The target was an endonuclease VII domain-containing protein from Burkholderiales, possibly a single domain of it. The site was a largely helical surface, bordered by loops, that mixed aromatic, aliphatic and charged side chains.

Target sequence: MKTCTACQQEKPLTGFSRDKRRGHAARCKDCRKAEVTAWRTKNRESYNASERQRYAESPAKWERHLRSKYGISLAEYAERLAAQGGCCAICRASGDALRETLAVDHDHATGAVRGLLCAKCNRMLGCAVDRPEVLRAGAEYLINAEAARVWIEAVMEAA

Starting 64-residue minibinder: MPSRREQFQHLLQSLRDIVRALAEAKASGADPAVIEELRKLRDEIIFAIAAAMMRNRNDDDDDR

Predicted structure:
């Protein structure tokens, strides 16, 4: 018999999950189930049962697609997407994952995933051959061209 | 009723929250059974996010 730290009820050890290191969990299976149920209730509004059932059999297919195309798991993709607010990491445009599947960008030298990008930002990095100094020079060019235009206009008007 | 976009943003927020809850539970040495159930819930949310994104892609033809 063991007392659950959450509900304070004494229960047989079969009512507790085994801890891989030492014996049995502090909270009973009933309290754990209740915690998960509460979390699911809070998130039920976020999607409906028919969407869940419609795609129930495709998680392995989606996972294989991501691993084949991008070299990442579905979990990693989703966690990065959530961290980015559902938007491209560079332009933050509402390149909205609902309208466009964001591409997985990799560091060419290390193979590491850098983030999720819309098609335009992904192509921009490709055109710059992933060289930050090229991107910086491009930004500088645009800034200087605008400054030069303003200066020329001011000189022309002073005459 | 929440729009599709609002539902999607709720899913993303839920994923951020559960990833944080998992990290906190692991760091504090929490009940392994709770960690496992949180992981299962995370996987359900991930699936729902993927399903929301695939809704337009799977409804479009790739091949008929």
């Amino acid at each position: 018999m063991k007392t659950c730290t959450a509900c304070q009820q004494e229960k047989p050890l079969t009512g507790f999950s085994r801890d891989k290191r030492r014996g049995h969990a502090a909270r009973c299976k009933d309290c754990r189930k209740a915690e998960v149920t509460a979390w699911r209730t809070k998130n039920r509004e976020s999607y409906n049962a028919s969407e869940r059932q419609r795609y129930a059999e495709s998680p392995a297919k989606w996972e294989r697609h991501l691993r084949s195309k991008y070299g990442i798991s579905l979990a990693e993709y989703a966690e990065r997407l959530a961290a980015q607010g559902g938007c491209c990491a560079i332009c933050r445009a509402s390149g909205d994952a609902l309208r466009e599947t964001l591409a997985v960008d990799h560091d060419h030298a290390t193979g590491a995933v850098r983030g999720l990008l819309c098609a335009k930002c992904n192509r921009m990095l490709g055109c710059a051959v992933d060289r930050p100094e090229v991107l910086r020079a491009g930004a500088e060019y645009l800034i200087n061209a605008e400054a030069a235009r303003v200066w020329i206009e001011a000189v022309m008007e002073a005459a | 009723m929440p729009s599709r976009r609002e539902q999607f943003q709720h899913l993303l927020q839920s994923l951020r929250d559960i990833v944080r809850a998992l990290a906190e539970a692991k760091a504090s040495g929490a009940d392994p059974a709770v960690i496992e159930e949180l992981r299962k819930l995370r996987d359900e949310i991930i699936f729902a996010i993927a399903a929301a994104m695939m809704r337009n892609r799977n409804d479009d033809d790739d091949d008929r």

The binder's first helix lay against target L81, A82 and L98, while its second reached target W39, W62 and L74. All structures and outcomes were computed, so each verdict reflects a predicted interface and no laboratory assay. Every substitution was made in the binder and judged against the baseline, the best design up to that point.

## Variant 1: I18T and F47Y

Binder I18, in the first helix, packed against target W39, and binder F47, in the second, against target P59. In terms of predicted binding, I18T with F47Y was neither a gain nor a loss. The smaller, polar T18 made no stable contact, while Y47 kept target P59 and added L74. The substitutions may have offset each other, or both may have mattered little.

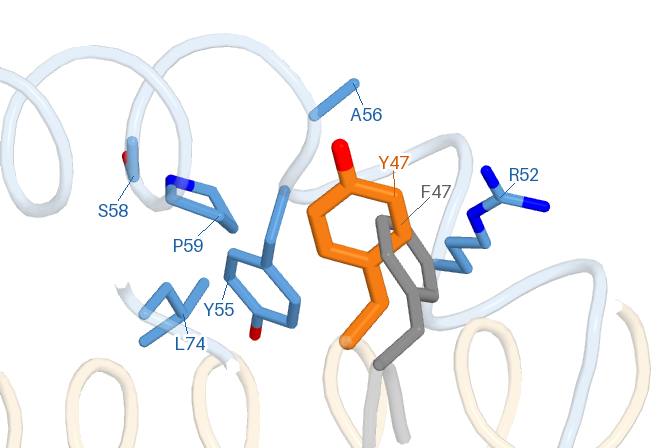
F47Y near target Y55, P59 and L74, with the old side chain gray, the new one orange and target residues blue. Dashes in these pictures mark polar contacts in a single prediction; the discussion ignores those that don't recur across predictions.

## Variant 2: L12F and R16Q

In the first helix, binder L12 rested on target L81 and A82, and binder R16 touched target A82 and hydrogen-bonded to its backbone. When L12F and R16Q were introduced, predicted binding declined sharply. The variant could not be placed reliably on the target. Crowding by the phenyl ring was one possible cause, but the pair did not separate the two effects.

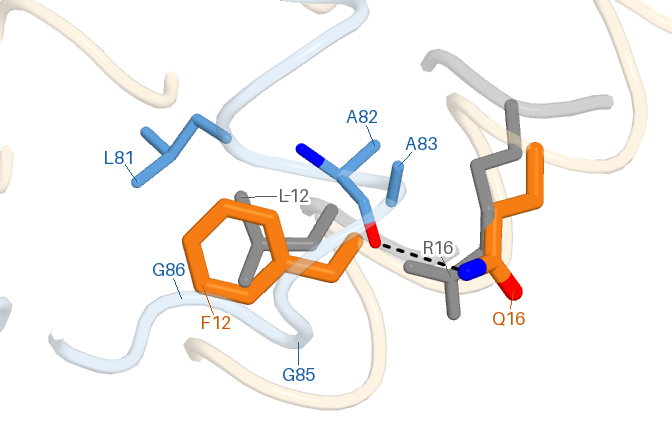
L12F and R16Q near target L81, A82 and G85.

## Variant 3: D31N

Binder D31, a loop residue, only grazed target A25. The D31N variant was predicted to bind about as well as the baseline. The pose shifted, N31 brushed target S17, and binder A21 and E37 gained contacts with target W39 and R40, respectively. This peripheral charge appeared dispensable.

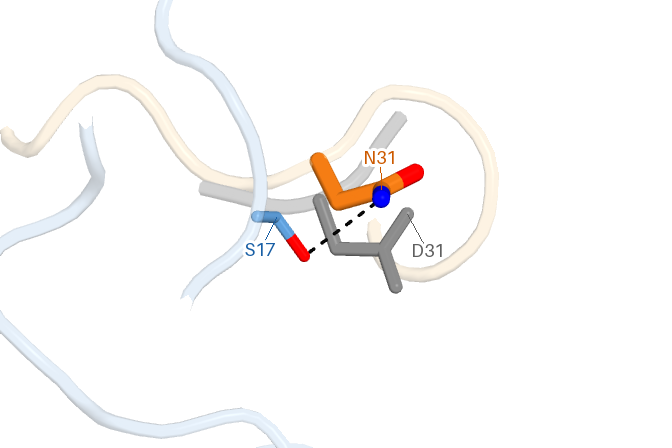
D31N near target S17, with the old binder laid onto the new pose.

## Variant 4: L41F

Binder L41, in the second helix, lay against target W39. The computed verdict on L41F was that it was inconsequential. In a shifted pose, the ring touched both target W39 and R40, suggesting room for a larger hydrophobic group but little reward for it.

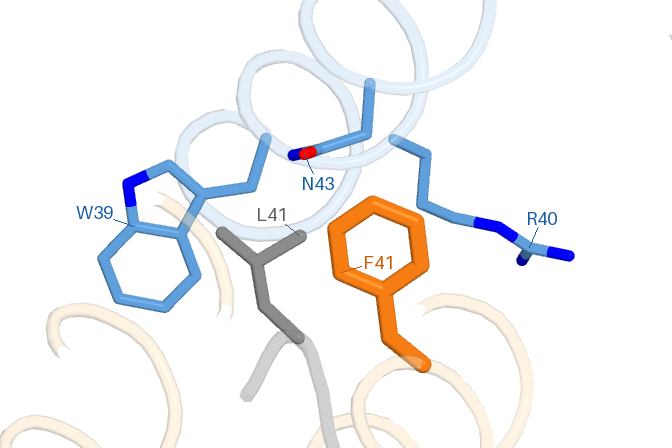
L41F near target W39, R40 and N43.

## Variant 5: A33E

Binder A33, early in the second helix, contacted target R32. For predicted binding, A33E was neither an advance nor a setback. The binder moved, and its R5 and N56 picked up packing with target L98. Despite the basic residues nearby, the glutamate formed no salt bridge and only skimmed target K33.

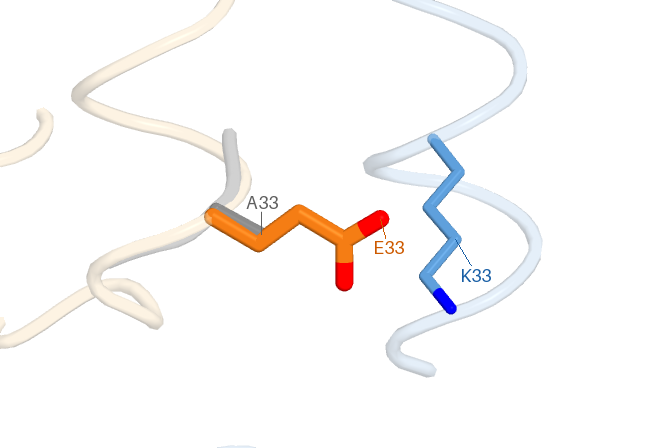
A33E near target K33, with the old binder laid onto the new pose.

## Variant 6: E44Y

Binder E44, in the second helix, formed a salt bridge with target R40. With E44Y in place, modelled binding held steady. The pose shifted, and the tyrosine packed against target Y47 and hydrogen-bonded to its backbone, which may have compensated for the lost ion pair.

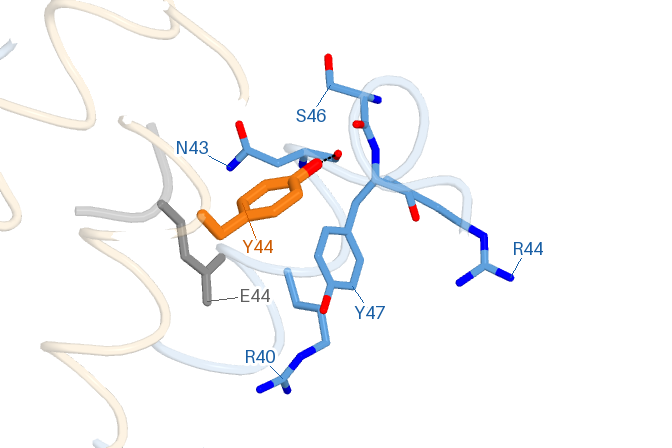
E44Y near target R40, N43 and Y47.

## Variant 7: I46V

Binder I46, in the second helix, sat against target L74, A75 and A78. The I46V variant was expected to bind more avidly, and it became the baseline.

Valine kept all three partners with one carbon fewer. The pose shifted, adding packing of binder R5 on target L98 and binder A21 on target W39, plus a salt bridge from binder E37 to target R40. A shorter side chain may have let the helix seat better against the two alanines. Each added contact had also appeared in a neutral variant, however, so none alone explained the gain.

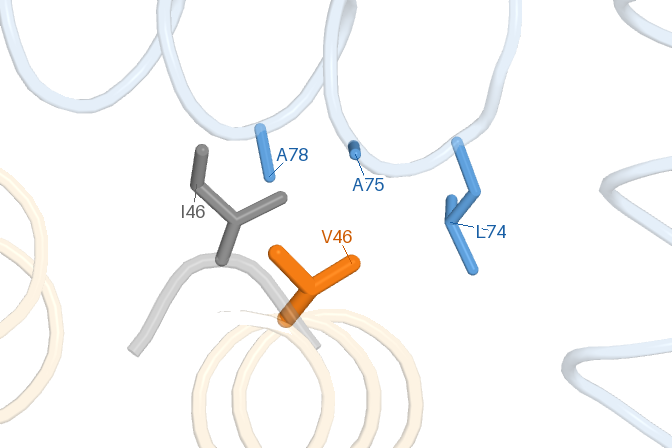
I46V near target L74, A75 and A78.

## Variant 8: F8L and R57T

Binder F8, in the first helix, covered target A97 and L98, and binder R57, in a loop, hydrogen-bonded to target T101. The prediction rated F8L with R57T strongly detrimental. L8 retained only target L98, T57 had no lasting partner, and the recently gained contacts of binder A21 and E37 disappeared. Both replacements were smaller, so either or both may have loosened the hold on this target loop.

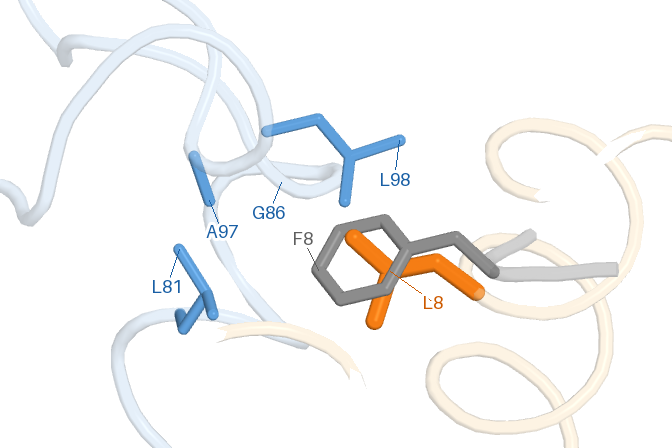
F8L near target L81, A97 and L98.

## Variant 9: A50G and A51P

In the second helix, binder A50 touched target P59, W62 and L74, and binder A51 touched target Y55. In terms of predicted binding, A50G with A51P was a large step backward, and no dependable pose emerged. Glycine removes a methyl group and adds flexibility, while proline lacks the amide hydrogen a helix needs. Together they probably disrupted this stretch of the binding face.

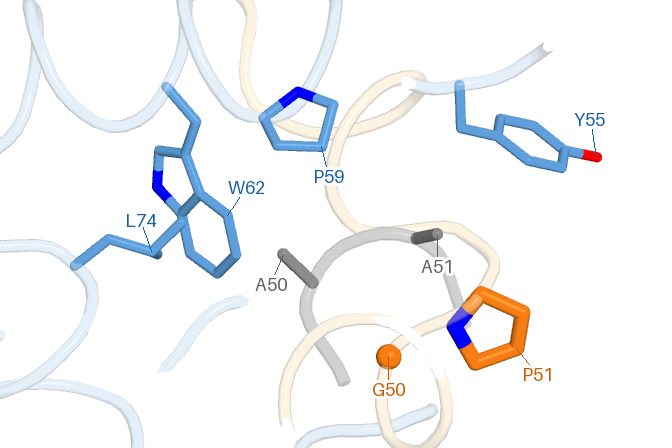
A50G and A51P near target Y55, P59, W62 and L74, with the variant laid onto the earlier design's pose.

## Variant 10: R5E and V46L

Binder R5, in the first helix, formed a salt bridge with target D96 and packed on L98, although it lay near the like-charged target R99. Binder V46 contacted target L74, A75 and A78. When R5E and V46L were introduced, modelled binding fell steeply, leaving the pose uncertain. Glutamate may have been repelled by target D96, and leucine may have fitted poorly where valine sat. Neither effect was isolated.

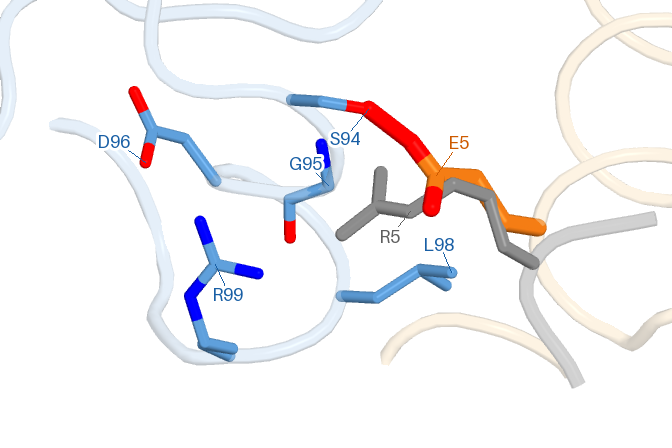
R5E near target D96, L98 and R99.

## Variant 11: R5L and R16I

Both arginines anchored the binder's first helix through polar contacts, R5 to target D96 and R16 to the backbone of target A82. The variant carrying R5L and R16I was predicted to bind far less avidly than the baseline. Its placement was unreliable, and neither aliphatic replacement could supply those bonds. This second large loss involving binder R5 suggested that its salt bridge mattered, though each came with another substitution.

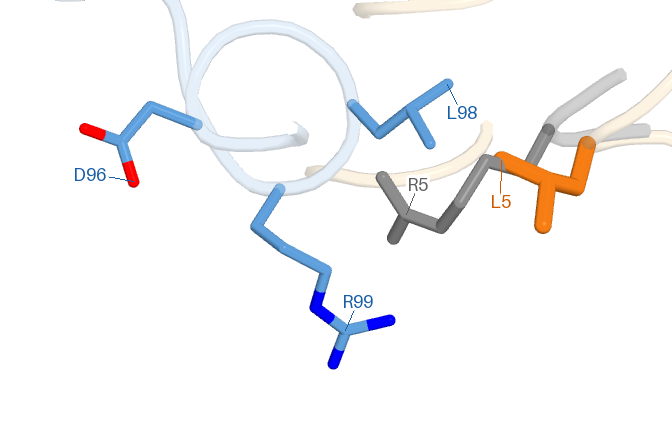
R5L near target D96, L98 and R99.

## Variant 12: A50F and D62F

Binder A50 offered only a methyl group to target P59, W62 and L74, and binder D62, in the third helix, had no consistent partner. The computed verdict on A50F with D62F was beneficial, and both were carried into the baseline.

F50 reached target W62, L66, L74, Y77 and A78. Binder F62 packed on target W62, H65, L66 and T101, and its backbone hydrogen-bonded to target H65, as did neighboring binder D63. A few contacts were lost, including the hydrogen bond from binder S14 to target N43. Burying more of this largely hydrophobic patch was the likely benefit, but the pair did not show which ring supplied it.

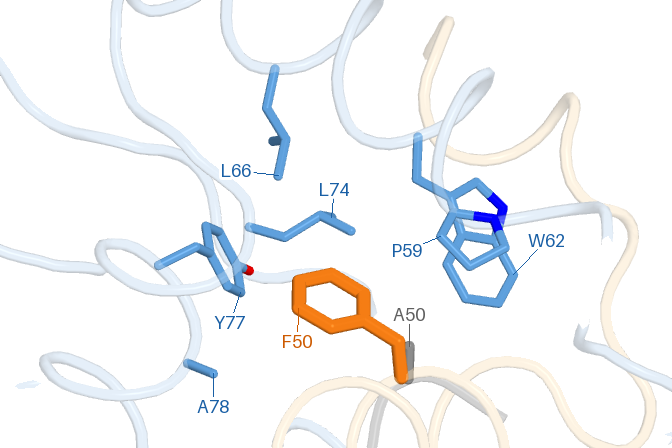
A50F near target W62, L66, L74, Y77 and A78.

## Variant 13: R16L

Binder R16 still packed against target A82 and bonded to its backbone. For predicted binding, R16L was neither better nor worse than the baseline. Leucine kept the packing without the hydrogen bond, which therefore seemed dispensable. This pointed more toward the partner substitutions in variants 2 and 11, although glutamine and isoleucine need not behave like leucine.

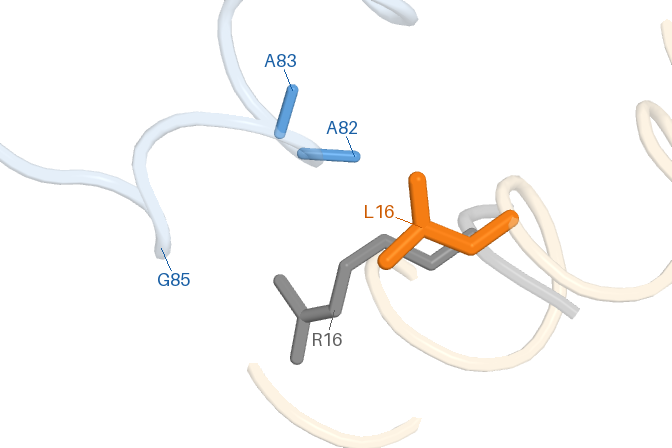
R16L near target A82, A83 and G85.

## Variant 14: N56A and D61N

Neither binder N56, in a loop, nor D61, in the third helix, held a stable contact in the baseline. On introducing N56A and D61N, predicted binding stayed level. A56 touched target L98, N61 remained free, and binder F62 lost its packing with target W62 and its backbone bond to H65. Neither original side chain seemed necessary.

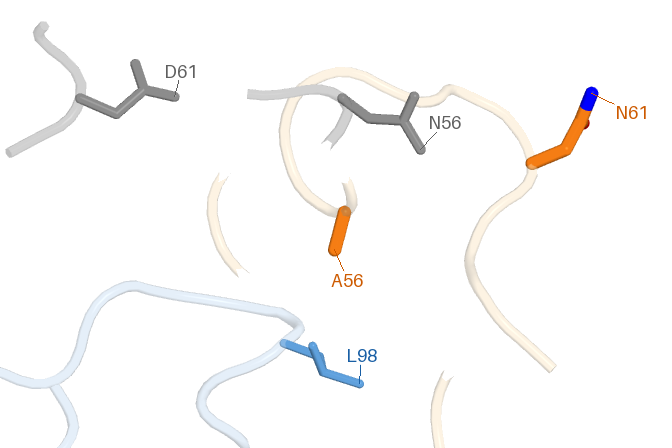
N56A and D61N, with target L98 drawn and the old binder laid onto the new pose.

## Variant 15: A23R

Binder A23, in the first helix, made no persistent contact with the target. The A23R variant was expected to bind much like the baseline. The arginine found no partner either, consistent with a position outside the interface.

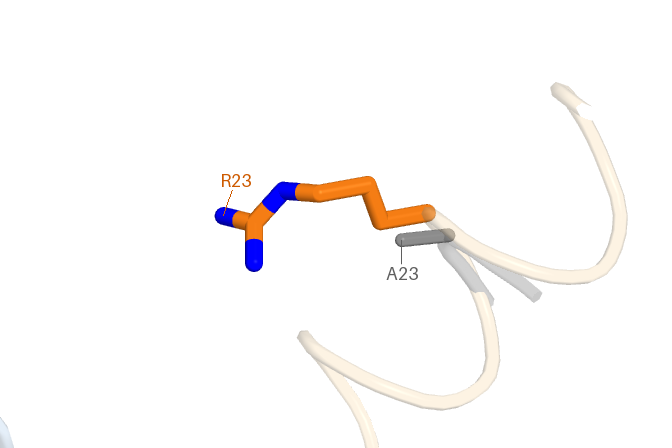
A23R, with no target residue close enough to be drawn.

## Variant 16: L12F

Binder L12 lay against target L81, A82 and G85. Tested alone, L12F was computed to be severely detrimental. The ring kept these partners and added target G86, but distant contacts were lost, including binder L38 with target W39 and binder F50 with target L66. The rigid ring probably fitted badly against a surface so close to the target backbone, disturbing the rest of the interface. L12F could thus have accounted for the loss in variant 2.

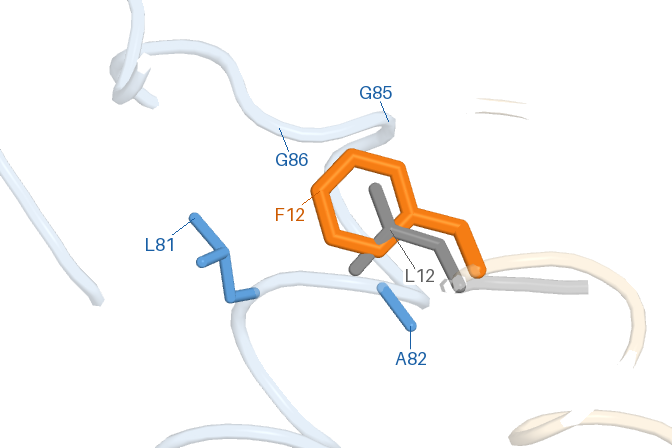
L12F near target L81, A82, G85 and G86.

## Variant 17: R42M and F50M

In the second helix, binder R42 packed on target A75 and formed a salt bridge with E79, while binder F50 spanned target W62, L66, L74, Y77 and A78. In terms of predicted binding, R42M with F50M was a step backward. M42 only grazed its former partners, and M50 no longer reached target L66 or A78. The missing ion pair, the reduced packing or both could have been responsible.

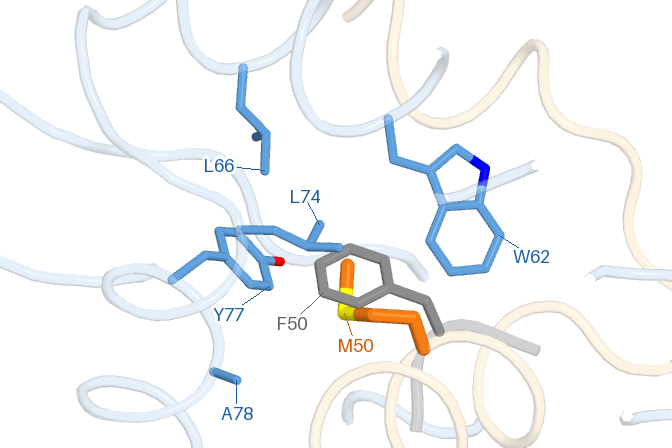
F50M near target W62, L66, L74, Y77 and A78.

## Variant 18: F62L

Binder F62 contacted target W62, H65, L66 and T101. When F62L was introduced, modelled binding held steady. Yet the leucine made no stable contact, and binder D63 lost its hold on target H65. These interactions apparently contributed little, suggesting that A50F drove the gain in variant 12, although it was never tested alone.

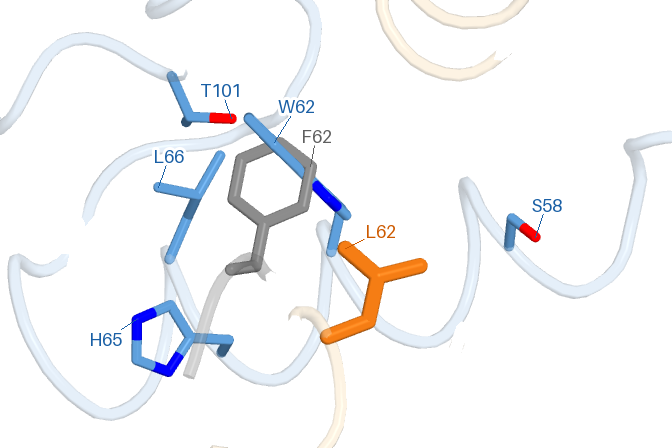
F62L near target W62, H65, L66 and T101.

## Final design and target preferences

The best design was variant 12, carrying I46V, A50F and D62F. It had a confidently modelled interface and was predicted to bind better than the starting design.

Final sequence: MPSRREQFQHLLQSLRDIVRALAEAKASGADPAVIEELRKLRDEIVFAIFAAMMRNRNDDDFDR

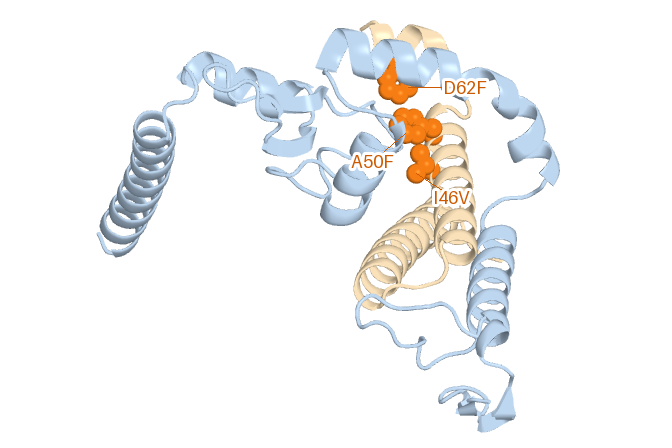
The final complex, with the target pale blue, the binder pale orange and side chains differing from the start as orange spheres.

The predictions favored hydrophobic side chains sized to each part of the target. The clearest preferences were valine over isoleucine at binder position 46, against target L74, A75 and A78, and leucine over phenylalanine at binder position 12, against target L81 and A82. A large aromatic at binder position 50 appeared to suit the patch around target W62, L66 and Y77. Paired substitutions supported, less directly, keeping binder F8 and R57 at the target loop spanning A97 to T101, and binder arginines 5 and 42 opposite target D96 and E79.

Binder positions 16, 23, 31, 33, 41, 44 and 62 tolerated single substitutions without predicted benefit, and extra contacts alone did not signal improvement. The predictions argued against an aromatic ring at binder position 12 and, more tentatively, against removing the positive charge at position 5 or placing glycine and proline in the binding face of the second helix.